The target is a RelE/ParE family toxin of a type II toxin-antitoxin system from Actinomycetota, with the sequence: MTTWSAEFYEDSNGKRPVEAWMQRLGSVEFEAMATAIEEVLQRQGLELAGTAWMKALGEGLFEFRVRHDASTIRALYSDSGASAPTIPAKILLRLFVHFHGQKVILLLHGYDKGRDDSARRQNKEIQEAHKRLRAWRIAKARAAKRKR

The starting binder is a nanobody of 125 residues: EVQLVESGGGLVQPGGSLRLSCAASGFTLSDAIVAWFRQAPGKEREGVSGIYTNVGRTYYADSVKGRFTISSDNAKNTVYLQMNSLRPEDTAVYYCARVERLQFNVFNPEKYDYWGKGTLVTVSS

The two are predicted to dock like this:
């Protein structure tokens, strides 16, 4: 019925690292990620796990994998019925997320695999996403206690 | 001081057209999401259309898709809502609002930090 809501992880300094990362992307990559979030991630959410779109990484962390440009995503997943362009752009974006609450997707960390796809780099980015999820859980637990 | 001033409202017959303007001051449109909301008497405020002016990405409520078009003119620091094929159920006070942050929940009014005072649109015979 309703789509999932997307929420940016916010650190203790008020910074939203996925927002900043997306604002630094080139226009093609930005449009691909934004379209993938709106047309795929927010519509299907946790049901994407086990598909080509999403891999579970343990401890509630998931890797959302964007391999299509915006026009291709719209052609495959949008109600518009738009056709894919003749030569789609190469996209290899990763977005690390956590699902919580009433259909909420926490956006923790993003990286462009197309610039460096080494296993070392991937492990580093996964570790950063886990670190942010742990920090978020601590902050959420502290906020719940202060309500009393 | 951030200000948003709506204009272009009025009385129009069903099937008619109006163009609303949202003139912005105190911030640069290229850094913001600007959205139109509307509120009919006795109803909750609802999202109508939005634009992320940085890249020109637009958003429309299902009830207005194909009839309304949002655009921006960054040189004039103004956002427009072209409303065609108007219906009596489009009657409402229309508000523009902004936030200088990327959002994927564009029609959540709680995400917007500045609001105009509104312009009345009445669609009636």
């Amino acid at each position: 019925m309703t789509t999932w809501s997307a929420e940016f992880y916010e650190d203790s300094n008020g910074k939203r690292p996925v927002e900043a990362w997306m604002q630094r992307l080139g226009s093609v990559e930005f449009e691909a990620m934004a379209t993938a979030i709106e047309e795929v991630l927010q519509r299907q959410g946790l049901e994407l796990a086990g598909t080509a779109w999403m891999k579970a990484l343990g401890e509630g962390l998931f890797e959302f994998r964007v391999r299509h440009d915006a026009s291709t995503i719209r052609a495959l997943y949008s109600d518009s019925g738009a056709s894919a362009p003749t030569i789609p752009a190469k996209i290899l974006l990763r977005l690390f997320v956590h699902f919580h609450g009433q259909k909420v997707i926490l956006l923790l960390h993003g990286y462009d695999k197309g610039r460096d796809d080494s296993a070392r780099r991937q492990n580093k980015e996964i570790q950063e996403a886990h670190k942010r999820l742990r920090a978020w859980r601590i902050a959420k637990a502290r906020a719940a206690k202060r309500k009393r | 001081e951030v200000q948003l001033v709506e204009s272009g409202g009025g009385l129009v017959q069903p099937g008619g057209s109006l163009r609303l303007s949202c003139a912005a001051s105190g911030f640069t449109l290229s850094d913001a999401i600007v959205a139109w909301f509307r509120q009919a008497p006795g109803k909750e405020r609802e999202g109508v259309s939005g634009i992320y002016t940085n890249v020109g990405r637009t958003y429309y409520a299902d009830s207005v898709k194909g009839r309304f078009t949002i655009s921006s003119d960054n040189a004039k620091n103004t956002v427009y809502l072209q409303m065609n094929s108007l219906r009596p159920e489009d009657t409402a006070v229309y508000y523009c609002a902004r936030v200088e942050r990327l959002q994927f929940n564009v029609f959540n009014p709680e995400k917007y930090d500045y609001w105009g005072k509104g312009t009345l649109v009445t669609v009636s015979s």

The site combines a helical surface of the target, which carries F30, A34 and the acidic E19, E31 and E38, with a strand running from S5 to F8. In the binder's CDR2, Y52 and V55 rest on target F30, while R57 and Y59 reach target E38. In CDR3, L102 and F104 lie against nonpolar side chains of the helices and strands, R101 pairs with target E19, and N105 hydrogen-bonds to the strand.

Residues are numbered sequentially along each chain, without an antibody numbering scheme. All structures and outcomes described here are computed predictions, and none has been measured. Each variant is compared with its parent, the best design up to that point.

With R to T at position 57 and R to N at position 101, the predicted association with the target deteriorates sharply. In the parent, R57 forms salt bridges with target E31 and E38, and R101 forms one with target E19. Both replacements are shorter and neutral, so lost charge pairing is a plausible cause, although the variant cannot be placed reliably on the target.

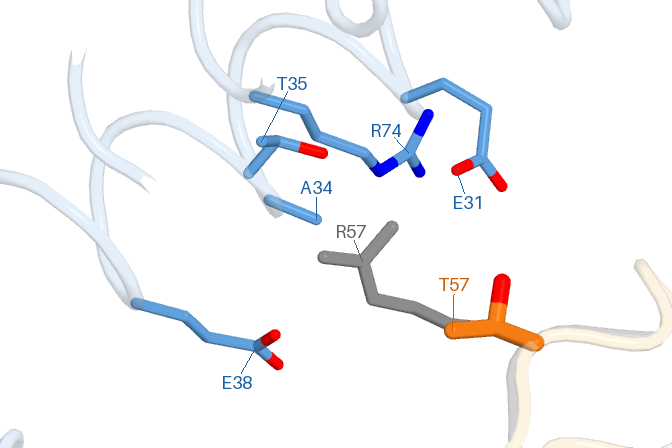
R to T at position 57, overlaid on the parent's pose, with the old side chain in gray, the new in orange, and target E31, A34, T35, E38 and R74 in blue. Here and below, any dashes link polar atoms that lie close in one sampled model; the text goes by what most predictions agree on, which may be fewer bonds.

For R to S at position 57 alone, the predicted outcome is a loss of affinity. Besides its salt bridges, the arginine lies against target A34 and hydrogen-bonds to T35, whereas serine touches only target F30. The binder shifts, and its Y59 loses a hydrogen bond to target E38. Serine appears too short to span this face of the helix.

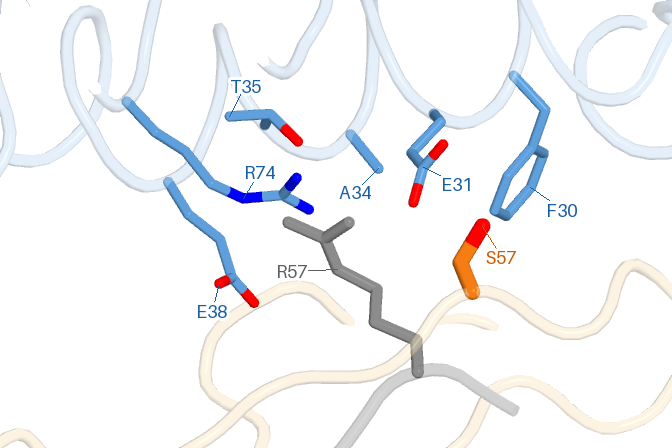
R to S at position 57, with target F30, E31, A34, T35 and E38.

With L to R at position 102 and F to I at position 104, the binder is expected to fall far behind the parent. L102 ordinarily contacts target F8, E19, M22 and F30, and F104 sits among target A6, F8, M22, A34, I37, E38 and L107. No dependable pose emerges for the variant. A charge and a smaller side chain probably suit this largely hydrophobic patch poorly, but their effects cannot be separated.

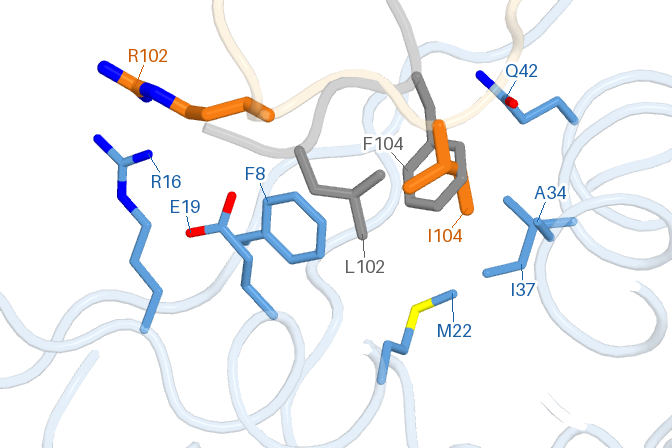
L to R at position 102 and F to I at position 104, with target F8, E19, M22, A34 and I37.

The variant with R to D at position 57 is predicted to bind far worse, and its position on the target is uncertain. Aspartate would bring a negative charge toward target E31 and E38, the former partners of the arginine. Repulsion may explain why it costs more than serine.

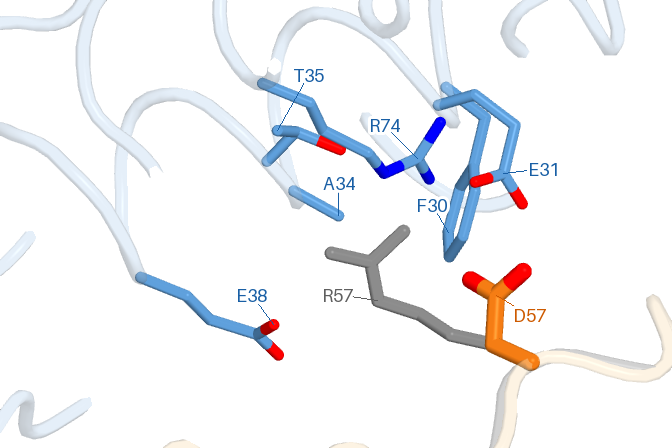
R to D at position 57, overlaid on the parent's pose beside target E31, A34, T35 and E38.

The calculations indicate that R to G at position 101 disfavors complex formation. The arginine pairs with target E19 and lies against target R16 despite their like charges, while glycine only grazes E19. In the shifted pose, binder Y52 and V55 leave target F30, and binder R57 trades its salt bridge with E31 for the target backbone at Q23 and L25. R101 may therefore help to orient the whole binder.

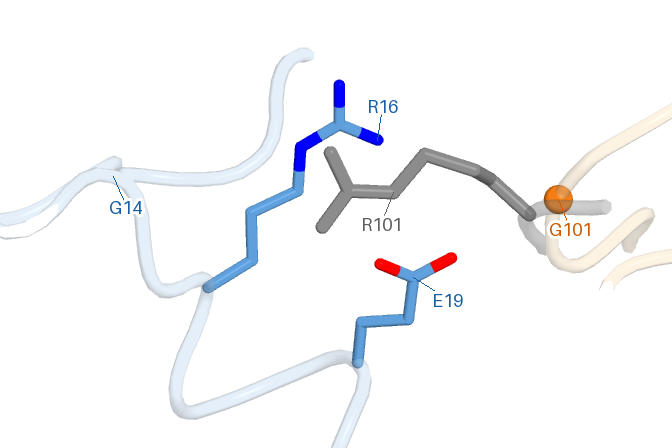
R to G at position 101, with target G14, R16 and E19.

Following R to Y at position 57 and R to E at position 101, computed affinity turns out much lower. The salt bridges of both arginines are forfeited, and the new glutamate would face target E19. Without a trustworthy pose, neither the fit of the tyrosine nor the share of each change can be judged.

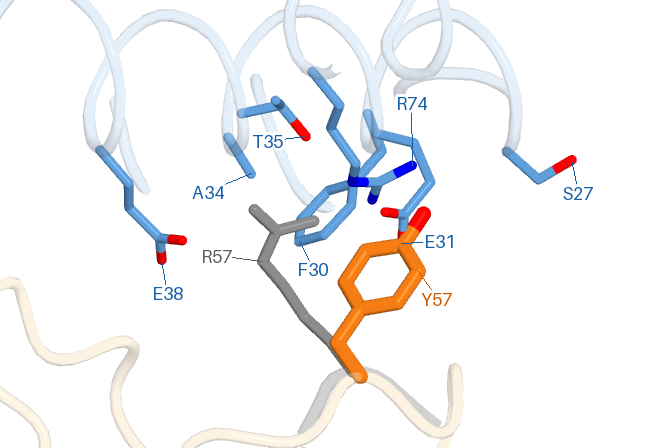
R to Y at position 57, overlaid on the parent's pose beside target F30, E31, A34, T35 and E38.

With R to L at position 57 and N to F at position 105, the modelled association weakens greatly. Leucine cannot reproduce the polar contacts of arginine, and phenylalanine lacks the amide that hydrogen-bonds to target S5 and the backbone of A6. The variant has no well-defined pose, perhaps because both loops lose polar anchors at once.

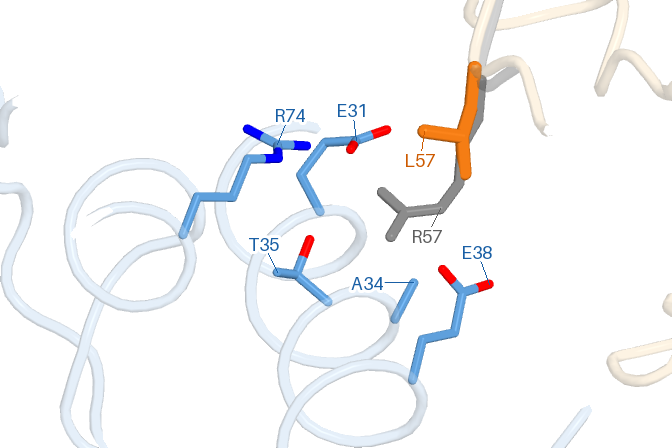
R to L at position 57, overlaid on the parent's pose beside target E31, A34, T35 and E38.

For Y to L at position 52 and Y to F at position 59, the prediction is essentially no change in affinity. Leucine keeps the contact with target F30, and F59, lacking the hydroxyl that bonded to target E38, joins it there. The binder shifts, so that its R57 loses target E31 and A34 but bonds to the backbone of Q23 and L25, and binder N54 also bonds to target Q23. Gains and losses seem to cancel, and the changes are not kept.

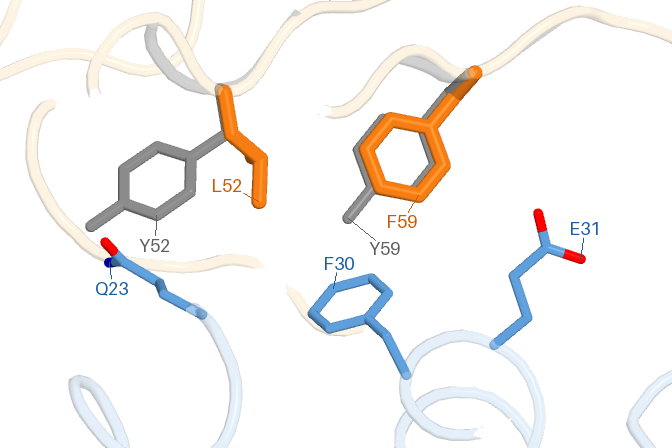
Y to L at position 52 and Y to F at position 59, with the parent overlaid on the new pose near target Q23, F30 and E31.

When V to T at position 55 and R to Y at position 57 are included, the binder is expected to outbind the parent by a wide margin. Threonine rests on target F30 as valine did. Tyrosine gives up the salt bridges but lies along target F30, E31, A34 and T35, hydrogen-bonds to T35 and E38, and removes a positive charge from beside target R74. Elsewhere, binder K65 gains a salt bridge with target E39, while binder Y59 loses its hydrogen bond to E38 and binder L102 its contacts with E19. A broad ring with a polar tip seems to suit this helix, and both changes pass into the new parent.

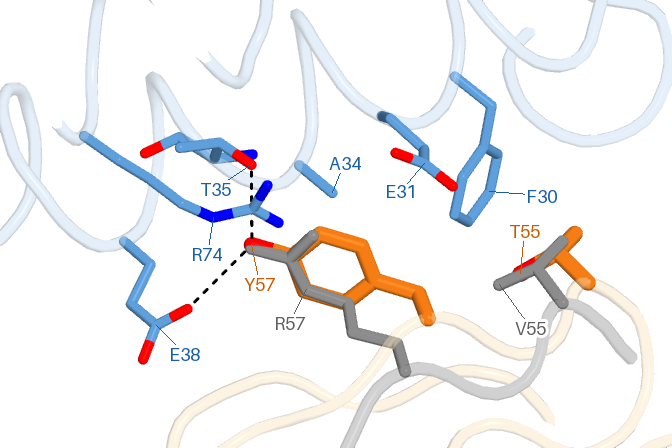
V to T at position 55 and R to Y at position 57, with target F30, E31, A34, T35, E38 and R74.

The variant with L to P at position 29 is predicted to bind better and becomes the parent. Neither residue at this CDR1 position makes lasting contact with the target. The backbones of binder L102 and F104 gain hydrogen bonds to target E19 and Q42, respectively, and F104 gains contact with target M22, while binder R101 loses its salt bridge. Proline may stiffen CDR1 and so influence CDR3, though the contacts do not establish this.

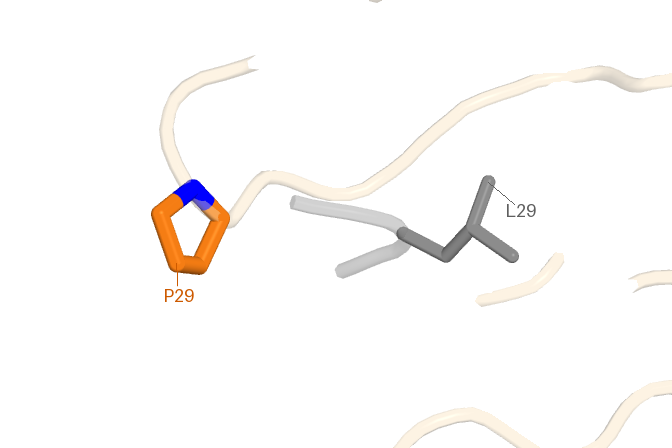
L to P at position 29, with the parent overlaid on the new pose and no target residue near enough to draw.

According to the calculations, Y to R at position 57 with R to G at position 101 strongly disfavors complex formation. The binder shifts, and the restored arginine meets target F30 and the backbone of Q23 and L25 instead of recovering its salt bridges. Glycine gives up the contact with target R16 and scarcely reaches E19. The earlier G101 variant moved similarly, which again suggests an orienting role for R101.

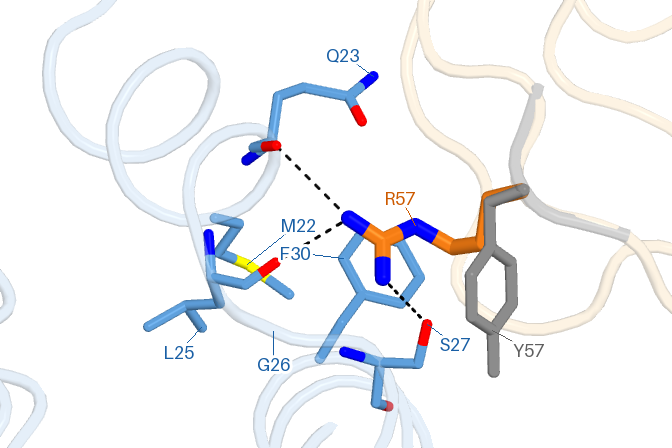
Y to R at position 57, with the parent overlaid on the new pose near target Q23, L25 and F30.

After Y to Q at position 57 and K to N at position 111, predicted affinity is much lower. Glutamine can form hydrogen bonds but has no ring to lay along the helix, and asparagine cannot keep the salt bridge between K111, in CDR3, and target E7. Either loss could contribute, and no reliable pose is available to distinguish them.

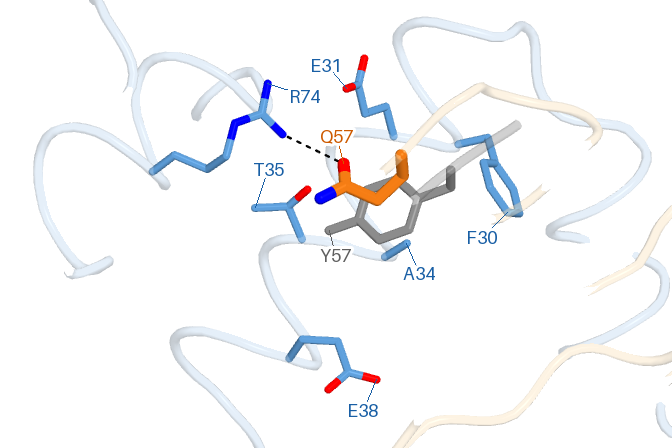
Y to Q at position 57, with target F30, E31, A34, T35 and E38.

With Y to R at position 57 alone, the modelled association deteriorates. This time arginine regains its salt bridges with target E31 and E38, but it lacks the contact with F30 and again sits near target R74. The comparison isolates position 57 and suggests that the packing and hydrogen bonds of tyrosine are worth more here than charge pairing, even on an acidic surface.

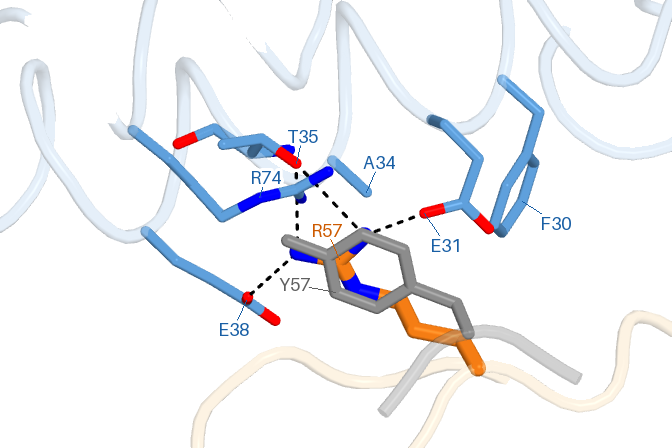
Y to R at position 57, with target F30, E31, E38 and R74.

For Y to A at position 59 and R to A at position 101, the predicted outcome is a large loss of affinity. In the parent these side chains lean on target E38 and R16, respectively. A methyl group probably reaches neither, and the variant finds no convincing placement.

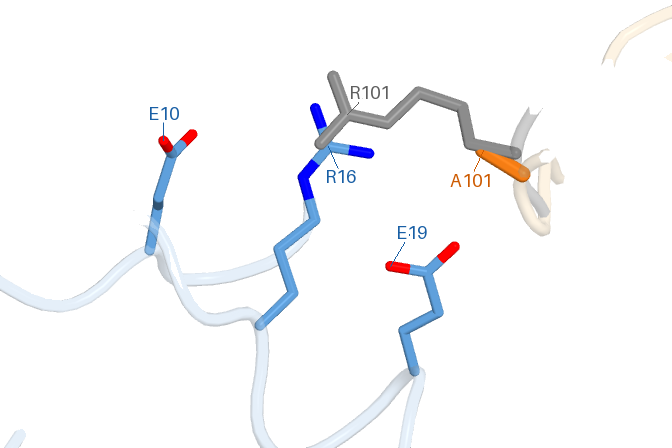
R to A at position 101, with target E10, R16 and E19.

Carrying Y to V at position 57 and Q to L at position 103, the binder is expected to underperform the parent severely. Its pose is unresolved. Binder Q103 only brushes target F8, whereas Y57 is extensively engaged, so the short, nonpolar valine is the likelier cause, although an effect of leucine on CDR3 cannot be excluded.

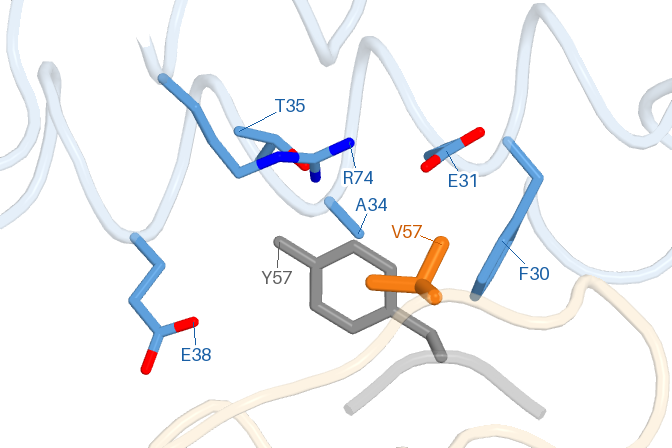
Y to V at position 57, with target F30, E31, A34, T35 and E38.

The variant with Y to L at position 52 and T to F at position 55 is computed to bind far worse. Both positions still touch target F30, and phenylalanine adds target S27, but leucine cannot make the hydrogen bond that Y52 now forms with target Q23. In CDR3, F104 loses its backbone bond to target Q42, and N105 loses its bond to target E7 and its packing against S5. Since L52 was tolerated earlier, the bulk of F55 may be responsible, but that was with a different parent and a different accompanying change.

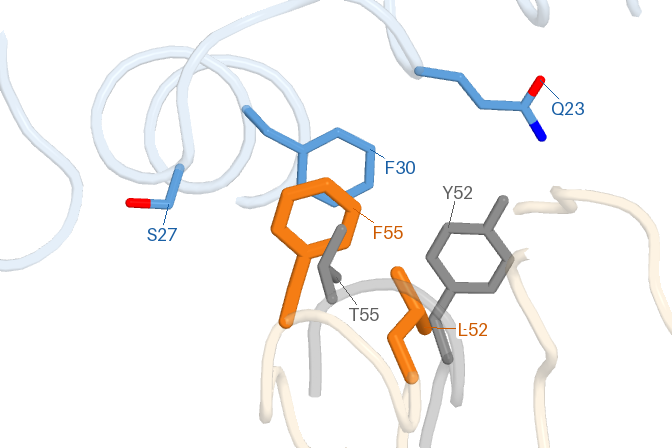
Y to L at position 52 and T to F at position 55, with target Q23, S27 and F30.

The calculations indicate that A to S at position 32 with I to T at position 33 favors complex formation, and both changes are kept. These CDR1 positions become more polar, but neither has a persistent target contact before or after, so the contacts do not explain the gain.

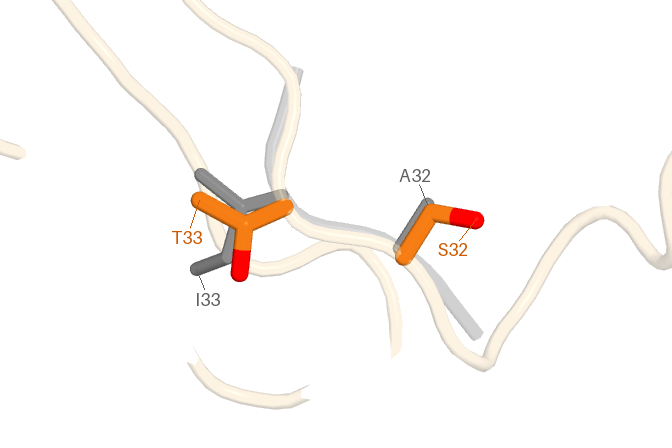
A to S at position 32 and I to T at position 33, with no target residue near enough to draw.

The best design overall thus carries P29, S32, T33, T55 and Y57. Its interface is modelled with confidence, and it is predicted to bind far better than the starting nanobody. Its sequence is: EVQLVESGGGLVQPGGSLRLSCAASGFTPSDSTVAWFRQAPGKEREGVSGIYTNTGYTYYADSVKGRFTISSDNAKNTVYLQMNSLRPEDTAVYYCARVERLQFNVFNPEKYDYWGKGTLVTVSS

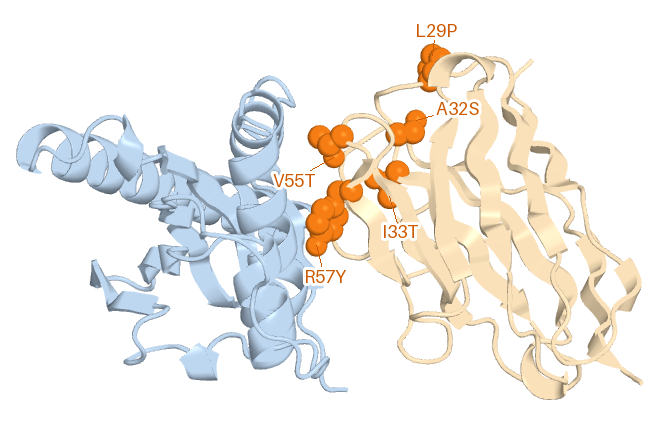
The final complex, with the target in pale blue, the binder in pale orange and the side chains that differ from the start as orange spheres.

Against this target, the predictions favor a binder whose CDR2 covers the helix from F30 to E38. Position 57 does best with tyrosine, which combines ring packing with hydrogen bonds to target T35 and E38; arginine is less favorable, serine poorer than arginine, and aspartate far poorer. Around it, binder Y52 and a small residue such as T55 cover target F30, and binder Y59 rests on target E38. In CDR1, proline at position 29 and the pair S32 and T33 are favored, apparently indirectly.

In CDR3, the favored design keeps the hydrophobic L102 and F104 against target F8 and M22, the amide of N105 along the target strand, and the positive K111 beside target E7, although these four were changed only in paired substitutions. Arginine at position 101 appears worth keeping even without its salt bridge, as every variant lacking it fares worse. The predictions argue against short or acidic side chains at positions 57 and 101 and, more tentatively, against charge in the hydrophobic patch or a bulky ring at position 55.